The binder covers a largely hydrophobic helical surface on a family 2 glycosyl transferase from Nocardiaceae, together with nearby arginines and adjoining loops. It is an 85-residue minibinder that meets this surface mainly through two helices.

Target sequence: MADRRPPEHVTVVIPVRNGLTYLREQLKALAAQDYSGDWDVIVSDNGSSDGLAEYLRSAEVPGGLDVNHVDSSAKAGATYARNVGVQAARGDFLAFTDSDDLVRTDWLRELVDTATTADLVTGTVDVSVINDPEVVEWRPMPAADAGWAVRDWYPAAIGTSMGVWRDVHDAIGGFDETYTHGGDDNDYAWRCQIAGYSLVHSPAAVVDYRLRDNYRDLWKQTYSYGRAAVTNYATYRPHGLSGYNHPWLLPFMILTLAVRNPLLPRSITRLSTGRWIFYTAHEAGKMRESIARRIMCV

Starting binder sequence: SEFKAILEDFVEIFNLLTDNIIEMMKLQEKQGSPGKYRKKRKKKMKKLTKRAKRHAKELIKKLKKALKYMKENGLTIKDAFETLA

Predicted structure:
């Protein structure tokens, strides 16, 4: 475990692209933090066209919140936006959250409390507060105290509740900007740990996580995550990351999803339409990326 | 009927296999810290994979039996769906 002094200054970095509607609520939640140390917020604007910069200059920004706009439009992607935000940040400890989630009042304090024993901190997401129960059923989430792991390998991190010391961020070269489909938080956490840095889970650093609430957006996000799973596998299989399933299972996985489809009664399929989309889009994304990379990741 | 019994045997194995596949897909989701849960998850996936292999072999066997019966009796896929309905 790392042994570190409390941060002298914390910077919260938020990547945003056309997220003003939800960001307003996230900034209110940030303004309500009970953390008593010195801190600020950087909104790293990845090419918004929804009035974000104008809003951040306005009197509508919560009073007392030290928030600054940073232009990260030169390159598309949350990873670039986070790296640019860190370059503009003055904190020796960096906290990350997303624009469309809601940090709890004690979120920053809980991250920072864990930071004295960790190089990298990952918090927790809770989907039960701000999402409809029907939508929650579509995407299974681990228990809050379980932490994050992928296929029995190094623990992972979740990008919407994450903290890291600046020297660690610099030492590993930041987020890998080639990640465009998700999986960048896994890659970041794994590069830290392979380099010998610690990752500690902070169960109490909770973010209320906003799920995609319609089938089209659920498909798009989950398909991207399927592609990211293969990207992670391709990168880390030389380091010991295993695949998901044996290749001979593929025709049976396709068959399973084909016959458990949402056009049949739920009593027969025992899957909601949303859950079917979640599994099917993920497998489709894995197949697409496996073919593109000429590797077998089933 | 004999045809219905053959089809119900196929459907039973089909449901066992597809339930097993769904459970394996669920294990692809993130879980607890790797040190504490790594061995348990790896053991469970190995068990499910072995079970899926057994069910897949049995499914192919039941499918061949159903297809043979249908050919010998002039039955179609439509007849099979109607029989199971």
């Amino acid at each position: 475990m790392a042994d570190r002094r409390p941060p002298e200054h914390v910077t919260v970095v938020i990547p945003v692209r056309n997220g003003l509607t939800y960001l307003r609520e996230q900034l209110k939640a940030l303004a309500a933090q009970d953390y008593s140390g010195d801190w600020d917020v950087i909104v790293s604007d990845n090419g918004s066209s929804d009035g974000l910069a104008e809003y951040l200059r306005s009197a509508e920004v919560p009073g007392g919140l030290d928030v600054n706009h940073v232009d990260s439009s030169a390159k598309a992607g949350a990873t670039y936006a986070r790296n640019v935000g860190v370059q503009a940040a003055r904190g020796d400890f960096l906290a990350f959250t997303d624009s469309d989630d809601l940090v709890r009042t004690d979120w920053l304090r809980e991250l920072v409390d864990t930071a004295t024993t960790a190089d990298l901190v990952t918090g927790t997401v809770d989907v039960s507060v701000i999402n409809d129960p029907e939508v929650v059923e579509w995407r299974p989430m681990p228990a809050a105290d379980a932490g994050w792991a992928v296929r029995d390998w190094y623990p992972a991190a979740i990008g919407t509740s994450m903290g890291v010391w600046r020297d660690v961020h610099d030492a590993i070269g930041g987020f890998d900007e080639t990640y465009t489909h998700g999986g960048d938080d896994n890659d970041y956490a794994w590069r830290c740990q392979i380099a010998g840095y610690s990752l500690v889970h902070s169960p109490a650093a909770v973010v209320d996580y906003r799920l995609r609430d319609n089938y089209r957006d659920l498909w798009k996000q989950t398909y991207s995550y399927g592609r990211a799973a293969v990207t992670n596998y391709a990168t880390y299989r030389p380091h010991g990351l295993s695949g998901y399933n044996h290749p001979w299972l593929l025709p049976f996985m396709i068959l399973t999803l084909a016959v458990r489809n949402p056009l049949l009664p739920r009593s027969i399929t025992r899957l909601s339409t949303g859950r079917w989309i979640f599994y099917t889009a993920h497998e489709a994304g894995k197949m697409r990326e496996s073919i593109a990379r000429r590797i077998m990741c089933v | 009927s004999e045809f219905k019994a053959i089809l119900e045997d196929f459907v039973e194995i089909f449901n066992l296999l597809t339930d097993n596949i769904i459970e394996m897909m669920k294990l692809q989701e993130k879980q607890g810290s790797p040190g504490k849960y790594r061995k348990k998850r790896k053991k469970k996936m190995k068990k499910l994979t072995k079970r899926a292999k057994r069910h897949a072999k049995e499914l192919i066997k039941k499918l061949k039996k159903a297809l043979k019966y249908m050919k010998e009796n002039g039955l179609t896929i439509k007849d099979a769906f109607e029989t199971l309905a």

All structures and outcomes described here are computed predictions, not measurements.

At the start, the binder's first helix lays Phe14, Leu17, Ile21, Ile22 and Met25 across a patch that includes target Phe252, Met253, Leu255, Thr256 and Tyr279. Binder Asp19 forms salt bridges with target Arg260 and Arg270, while the second helix reaches target Asp152, Trp248 and Phe252. Each trial mutates the incumbent, the best binder so far, and is compared with it.

## Trial 1: Lys30Tyr + Pro34Phe

Binder Lys30, at the end of the first helix, rests against target Trp148, while Pro34, in the following loop, has no stable partner. The pair of mutations is a large predicted setback, and the starting design stays.

Tyr30 shifts to target Pro142, and Phe34 only grazes target Pro142 and Ala146. Despite some new contacts elsewhere, binder Leu17, Arg38 and Lys53 lose their packing. The added rings may unsettle the binder's seating, though neither is tested alone.

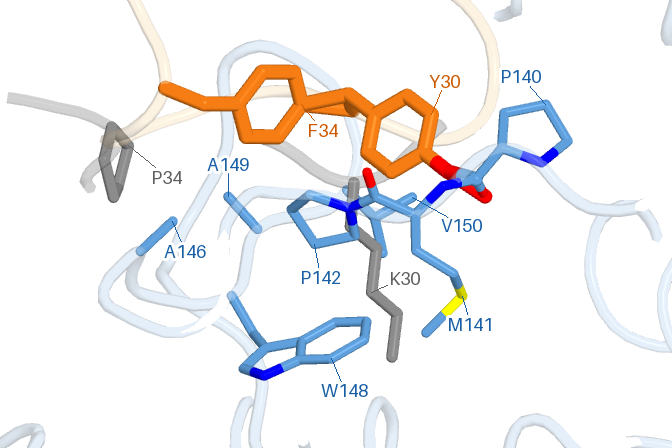
Lys30Tyr + Pro34Phe near target Pro142, Ala146 and Trp148, with old side chains gray, new ones orange and target residues blue. Here and below, any dashes link polar atoms that lie close in one sampled model; the text counts only contacts that most of the models share.

## Trial 2: Met25Trp + Lys26Asp

In the first helix, Met25 lies against target Met253, Leu257 and Tyr279, and Lys26 brushes that same tyrosine. The variant shows a gain in predicted affinity and becomes the incumbent.

Trp25 keeps the methionine's partners, adds target Thr256 and hydrogen-bonds to target Glu283. Asp26 forms a salt bridge with target Arg275. The indole plausibly fills the patch better while offering a donor to the glutamate, and the acid suits the nearby arginine. Either mutation, or both, could be responsible.

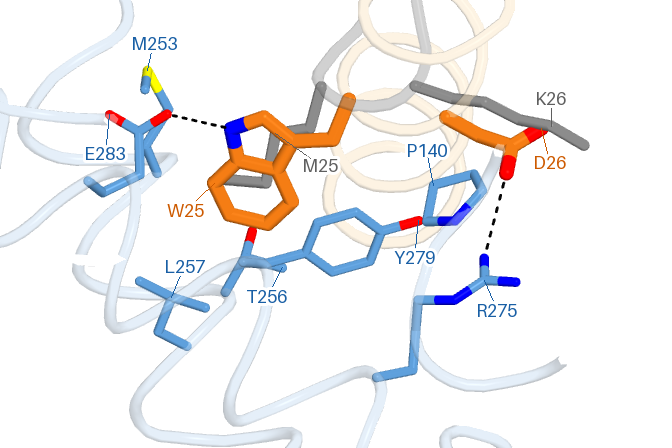
Met25Trp + Lys26Asp with target Met253, Thr256, Leu257, Arg275, Tyr279 and Glu283.

## Trial 3: Arg38Lys

Arg38, in the second helix, touches target Asp152 and hydrogen-bonds to its backbone. With lysine there, the modelled strength of binding persists, and the incumbent stays.

Lys38 still touches the aspartate but lacks the backbone bond, which suggests that this bond contributes little.

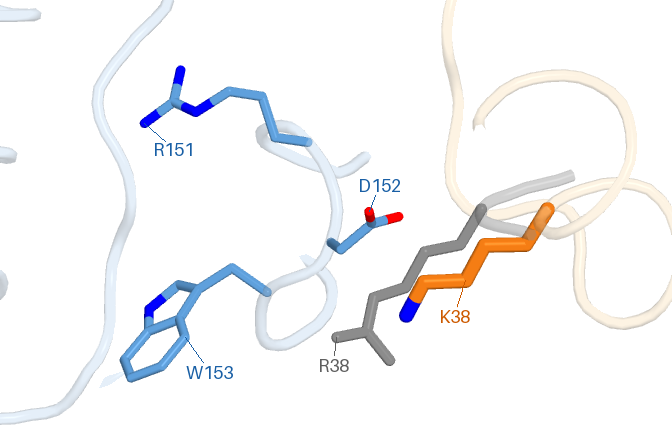
Arg38Lys beside target Arg151, Asp152 and Trp153.

## Trial 4: Leu59Pro

Leu59, in the second helix, sits against target Phe252. The binder with Leu59Pro is expected to bind far less avidly than the incumbent, and the mutation is dropped.

Pro59 makes no lasting contact. Distant interactions also vanish, including those of binder Ser33 and Tyr37 with target Ala146 and the salt bridge from Lys42 to target Asp152. Proline lacks the backbone NH that a helix needs, so it probably distorts the helix as well as removing hydrophobic packing.

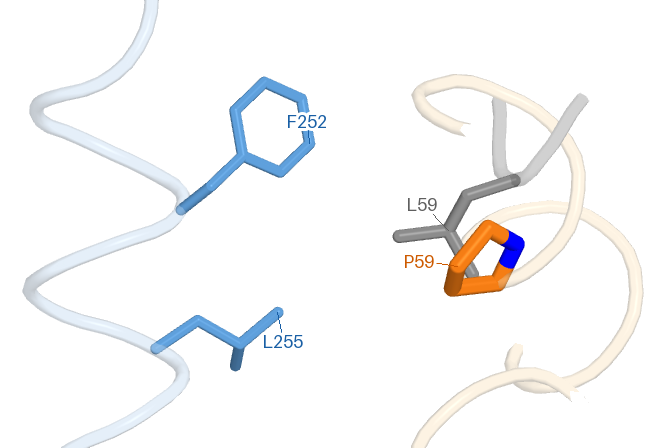
Leu59Pro with target Phe252 and Leu255.

## Trial 5: Pro34Asn + Arg41Tyr

Loop residue Pro34 now touches target Ala146, while Arg41, in the second helix, has no consistent partner. The double substitution enhances predicted affinity for the target and is carried forward.

Asn34 hydrogen-bonds to target His201 and the backbone of target Asp145, and its own backbone bonds to that of target Ala146. Binder Tyr37 gains packing and Arg38 a salt bridge, although some neighboring hydrogen bonds disappear. Replacing proline frees a backbone NH and may help the loops pair. Tyr41 stays clear of the target, but an indirect contribution cannot be excluded.

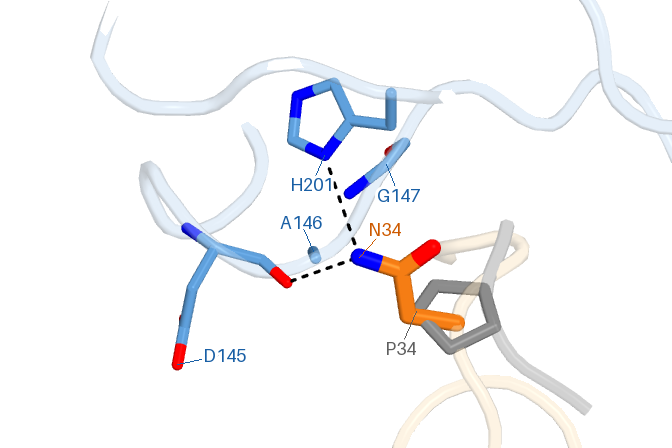
Pro34Asn with target Asp145, Ala146, Gly147 and His201.

## Trial 6: Lys30Met

In the incumbent, Lys30 leans on target Pro140. Lys30Met is computed to be a neutral change and is not kept.

Met30 retains that contact and adds target Met141. The lysine's aliphatic stem may therefore matter more here than its charge.

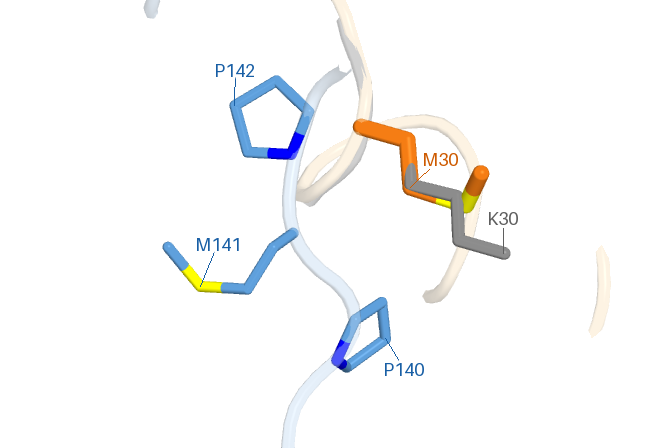
Lys30Met beside target Pro140, Met141 and Pro142.

## Trial 7: Ile22Tyr + Thr49Asn

Ile22, in the first helix, contacts target Thr256, Arg260 and Leu271, while Thr49, in the second, skims target His246 and Trp248. Predicted affinity is at parity with the incumbent, which remains.

Tyr22 keeps the same partners and bonds to the backbone of target Thr269. Asn49 hydrogen-bonds to target Asn245 and His246, while binder Gln28 loses its bond to that asparagine. The new polar contacts may merely replace bonds to water or other residues.

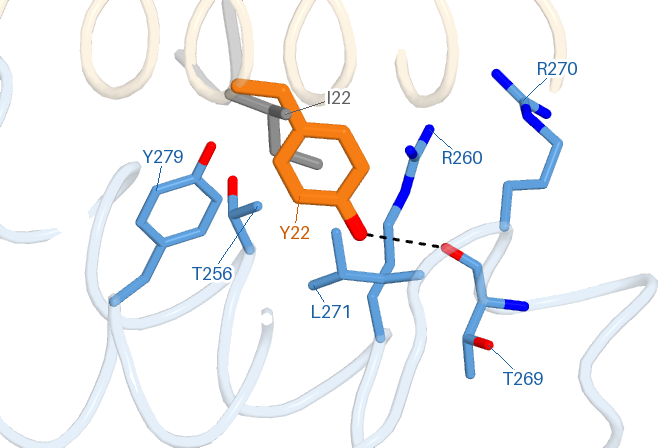
Ile22Tyr with target Thr256, Arg260, Thr269 and Leu271.

## Trial 8: Glu29Gln + Lys42Gly

Glu29, in the first helix, rests on target Pro140 and Phe278, and Lys42, in the second, forms a salt bridge with target Asp152. For this variant, the expected strength of binding holds, and the incumbent is unchanged.

Gln29 preserves the packing, whereas Gly42 loses contact. The bridge may be dispensable because binder Arg38 also pairs with that aspartate.

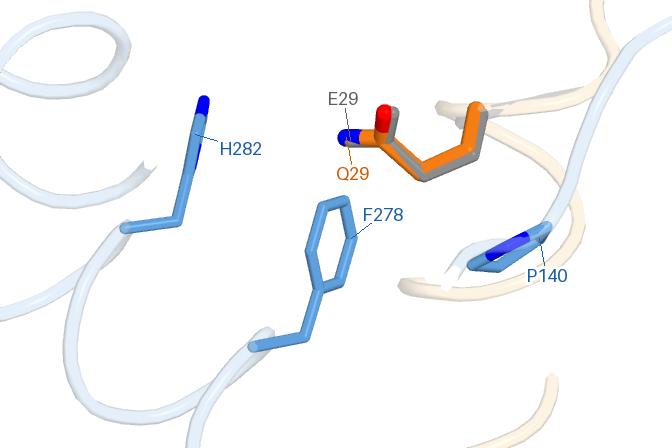
Glu29Gln with target Pro140, Phe278 and His282.

## Trial 9: Arg38Lys

This mutation returns in a background where Arg38 forms a salt bridge with target Asp152. The resulting binder is predicted to bind about as avidly as the incumbent, so arginine stays.

Lys38 reproduces both the packing and the bridge, suggesting that either cation serves.

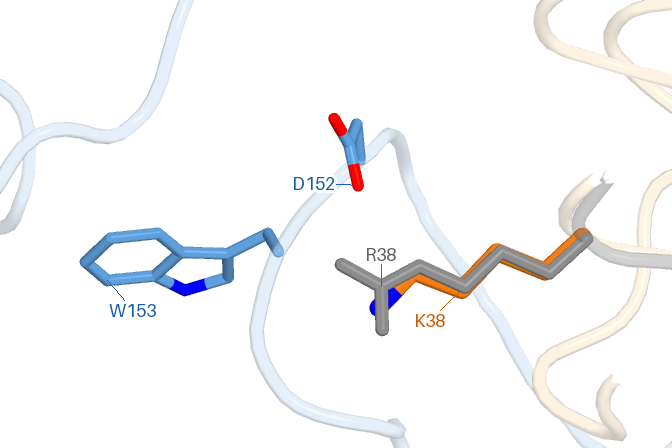
Arg38Lys beside target Asp152 and Trp153.

## Trial 10: Phe14Leu

Phe14, in the first helix, covers target Leu255 and Val259. The Phe14Leu substitution enhances modelled affinity and joins the incumbent.

Leu14 touches only target Leu255, and binder Asn15 gains a backbone hydrogen bond to target Arg260. Since direct packing does not increase, removing the rigid ring may let the helix settle more favorably.

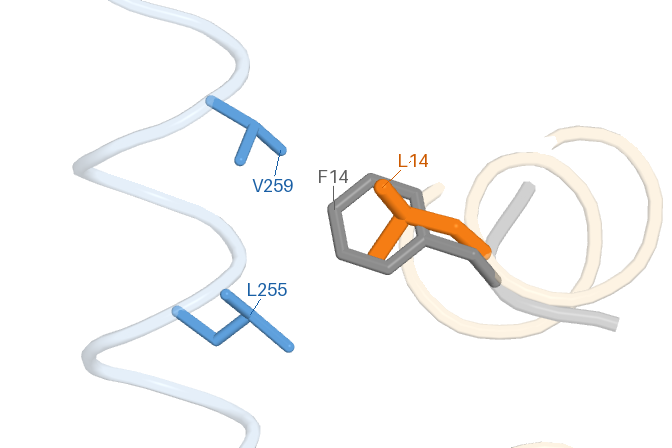
Phe14Leu with target Leu255 and Val259.

## Trial 11: Ala66Val

Ala66, in the second helix, has no persistent contact with the target. Ala66Val is a neutral change in the prediction and is set aside.

Val66 is likewise out of contact, so its extra bulk presumably leaves the interface undisturbed.

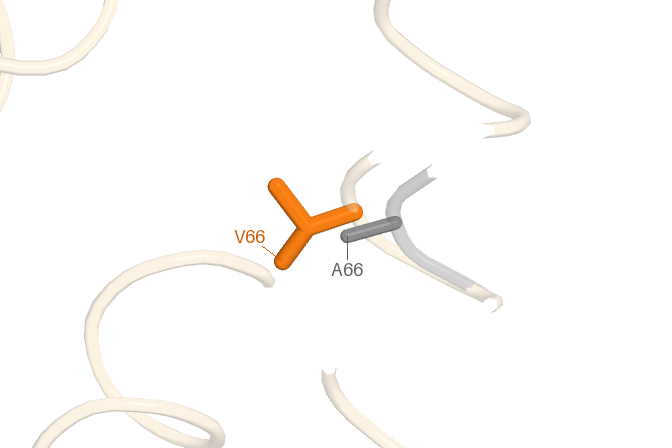
Ala66Val, with no target residue near enough to be drawn.

## Trial 12: Gln28Lys

Gln28, in the first helix, hydrogen-bonds to target Asn245. The lysine variant comes out level in predicted affinity and is not adopted.

Lys28 keeps that bond and adds another to the backbone of target Tyr244, apparently without net benefit.

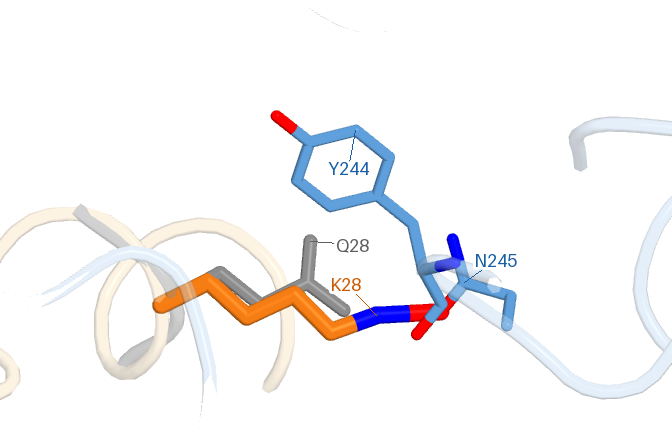
Gln28Lys beside target Tyr244 and Asn245.

## Trial 13: Asp26Asn + Glu29Met

Binder Asp26 pairs with target Arg275, and Glu29 lies on target Pro140 and Phe278. With both acids replaced, the computed strength of binding persists, and the incumbent stands.

Asn26 hydrogen-bonds to target Arg275 and Tyr279, while Met29 extends the packing to target His282. Hydrogen bonds may substitute for the salt bridge, although the mutations could also offset each other.

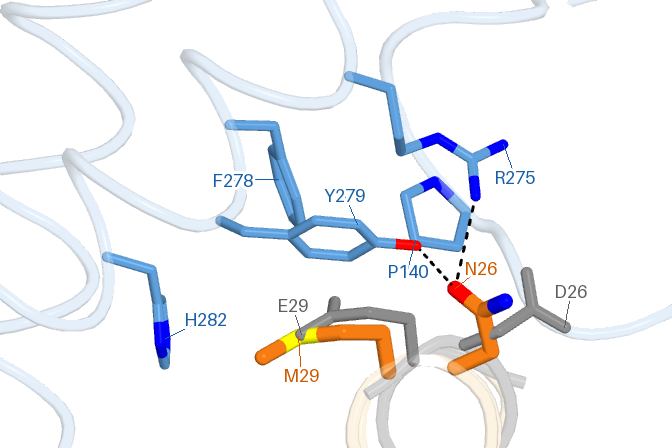
Asp26Asn + Glu29Met with target Pro140, Arg275, Phe278, Tyr279 and His282.

## Trial 14: Gln28His

Histidine replaces Gln28, the hydrogen-bond partner of target Asn245. This binder is expected to bind about as avidly as the incumbent, and glutamine is retained.

His28 keeps the bond, rests against target Tyr244 and bonds to its backbone. The position seems to accept varied polar side chains.

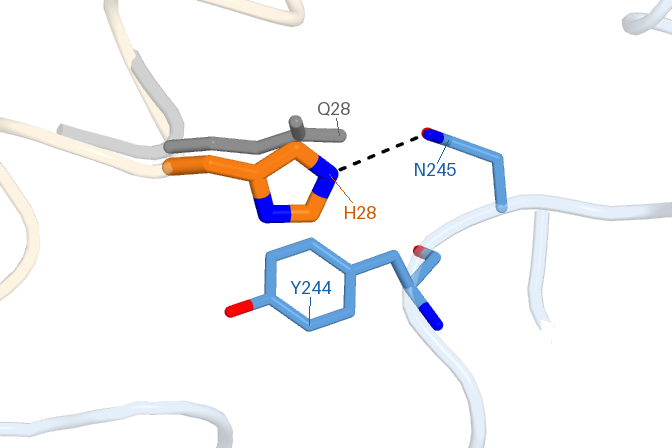
Gln28His beside target Tyr244 and Asn245.

## Trial 15: Lys44Glu + Arg54Lys

Neither Lys44 nor Arg54, both in the second helix, engages the target steadily. The double substitution is neutral with respect to predicted affinity and is not carried forward.

The new side chains also lack partners, which probably explains why even a charge reversal is tolerated.

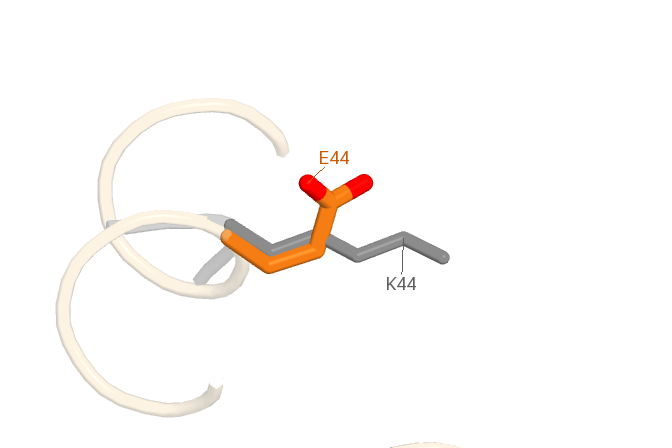
Lys44Glu, with no target residue close enough to appear.

## Trial 16: Leu14Lys

Binder Leu14 rests on target Leu255. Leu14Lys is predicted to be a neutral change, and leucine stays.

Lys14 touches target Val259 instead. The Asn15 backbone bond is lost, while binder Ala52 and Lys53 gain contacts with target Leu249 and His246, respectively. Shedding the phenyl ring may thus matter more than having leucine or that particular bond.

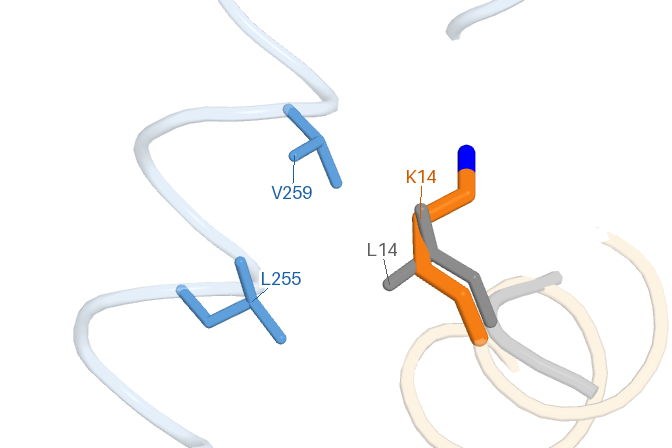
Leu14Lys with target Leu255 and Val259.

## The best design and what the target favors

The best design carries Phe14Leu + Met25Trp + Lys26Asp + Pro34Asn + Arg41Tyr. It ranks far above the start, and its interface is predicted with confidence.

Final binder sequence: SEFKAILEDFVEILNLLTDNIIEMWDLQEKQGSNGKYRKKYKKKMKKLTKRAKRHAKELIKKLKKALKYMKENGLTIKDAFETLA

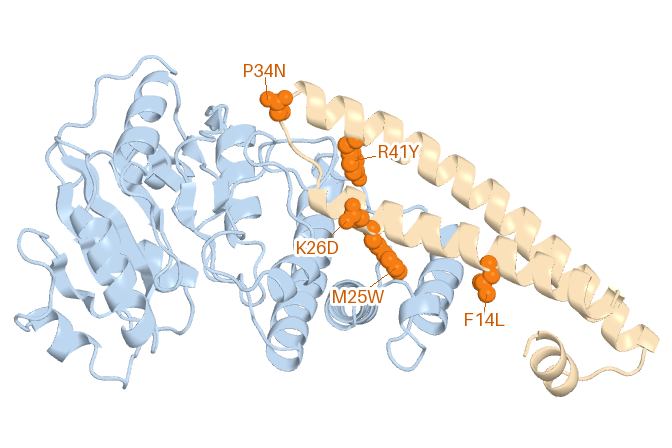
The final complex, with the target pale blue, the binder pale orange and side chains that differ from the start as orange spheres.

The predictions favor a first helix that presents Leu17, Ile21, Ile22 and Trp25 to the target's hydrophobic patch, with Thr18 and Asp19 engaging target Arg260. A large ring with a hydrogen-bond donor at binder position 25 is favored together with an acidic or neutral polar partner for target Arg275 at position 26. At position 14, leucine or lysine is preferable to phenylalanine.

Against the target's loops, the predictions favor asparagine at binder position 34, tested only together with Tyr41, and accept either arginine or lysine at position 38 opposite target Asp152. Binder position 59 appears to need a helix-compatible residue such as leucine against target Phe252. Positions 22, 28 and 29 tolerate the alternatives tried, but extra contacts there bring no evident predicted gain. The changes to avoid are proline at position 59 and the pairing of aromatic residues at positions 30 and 34.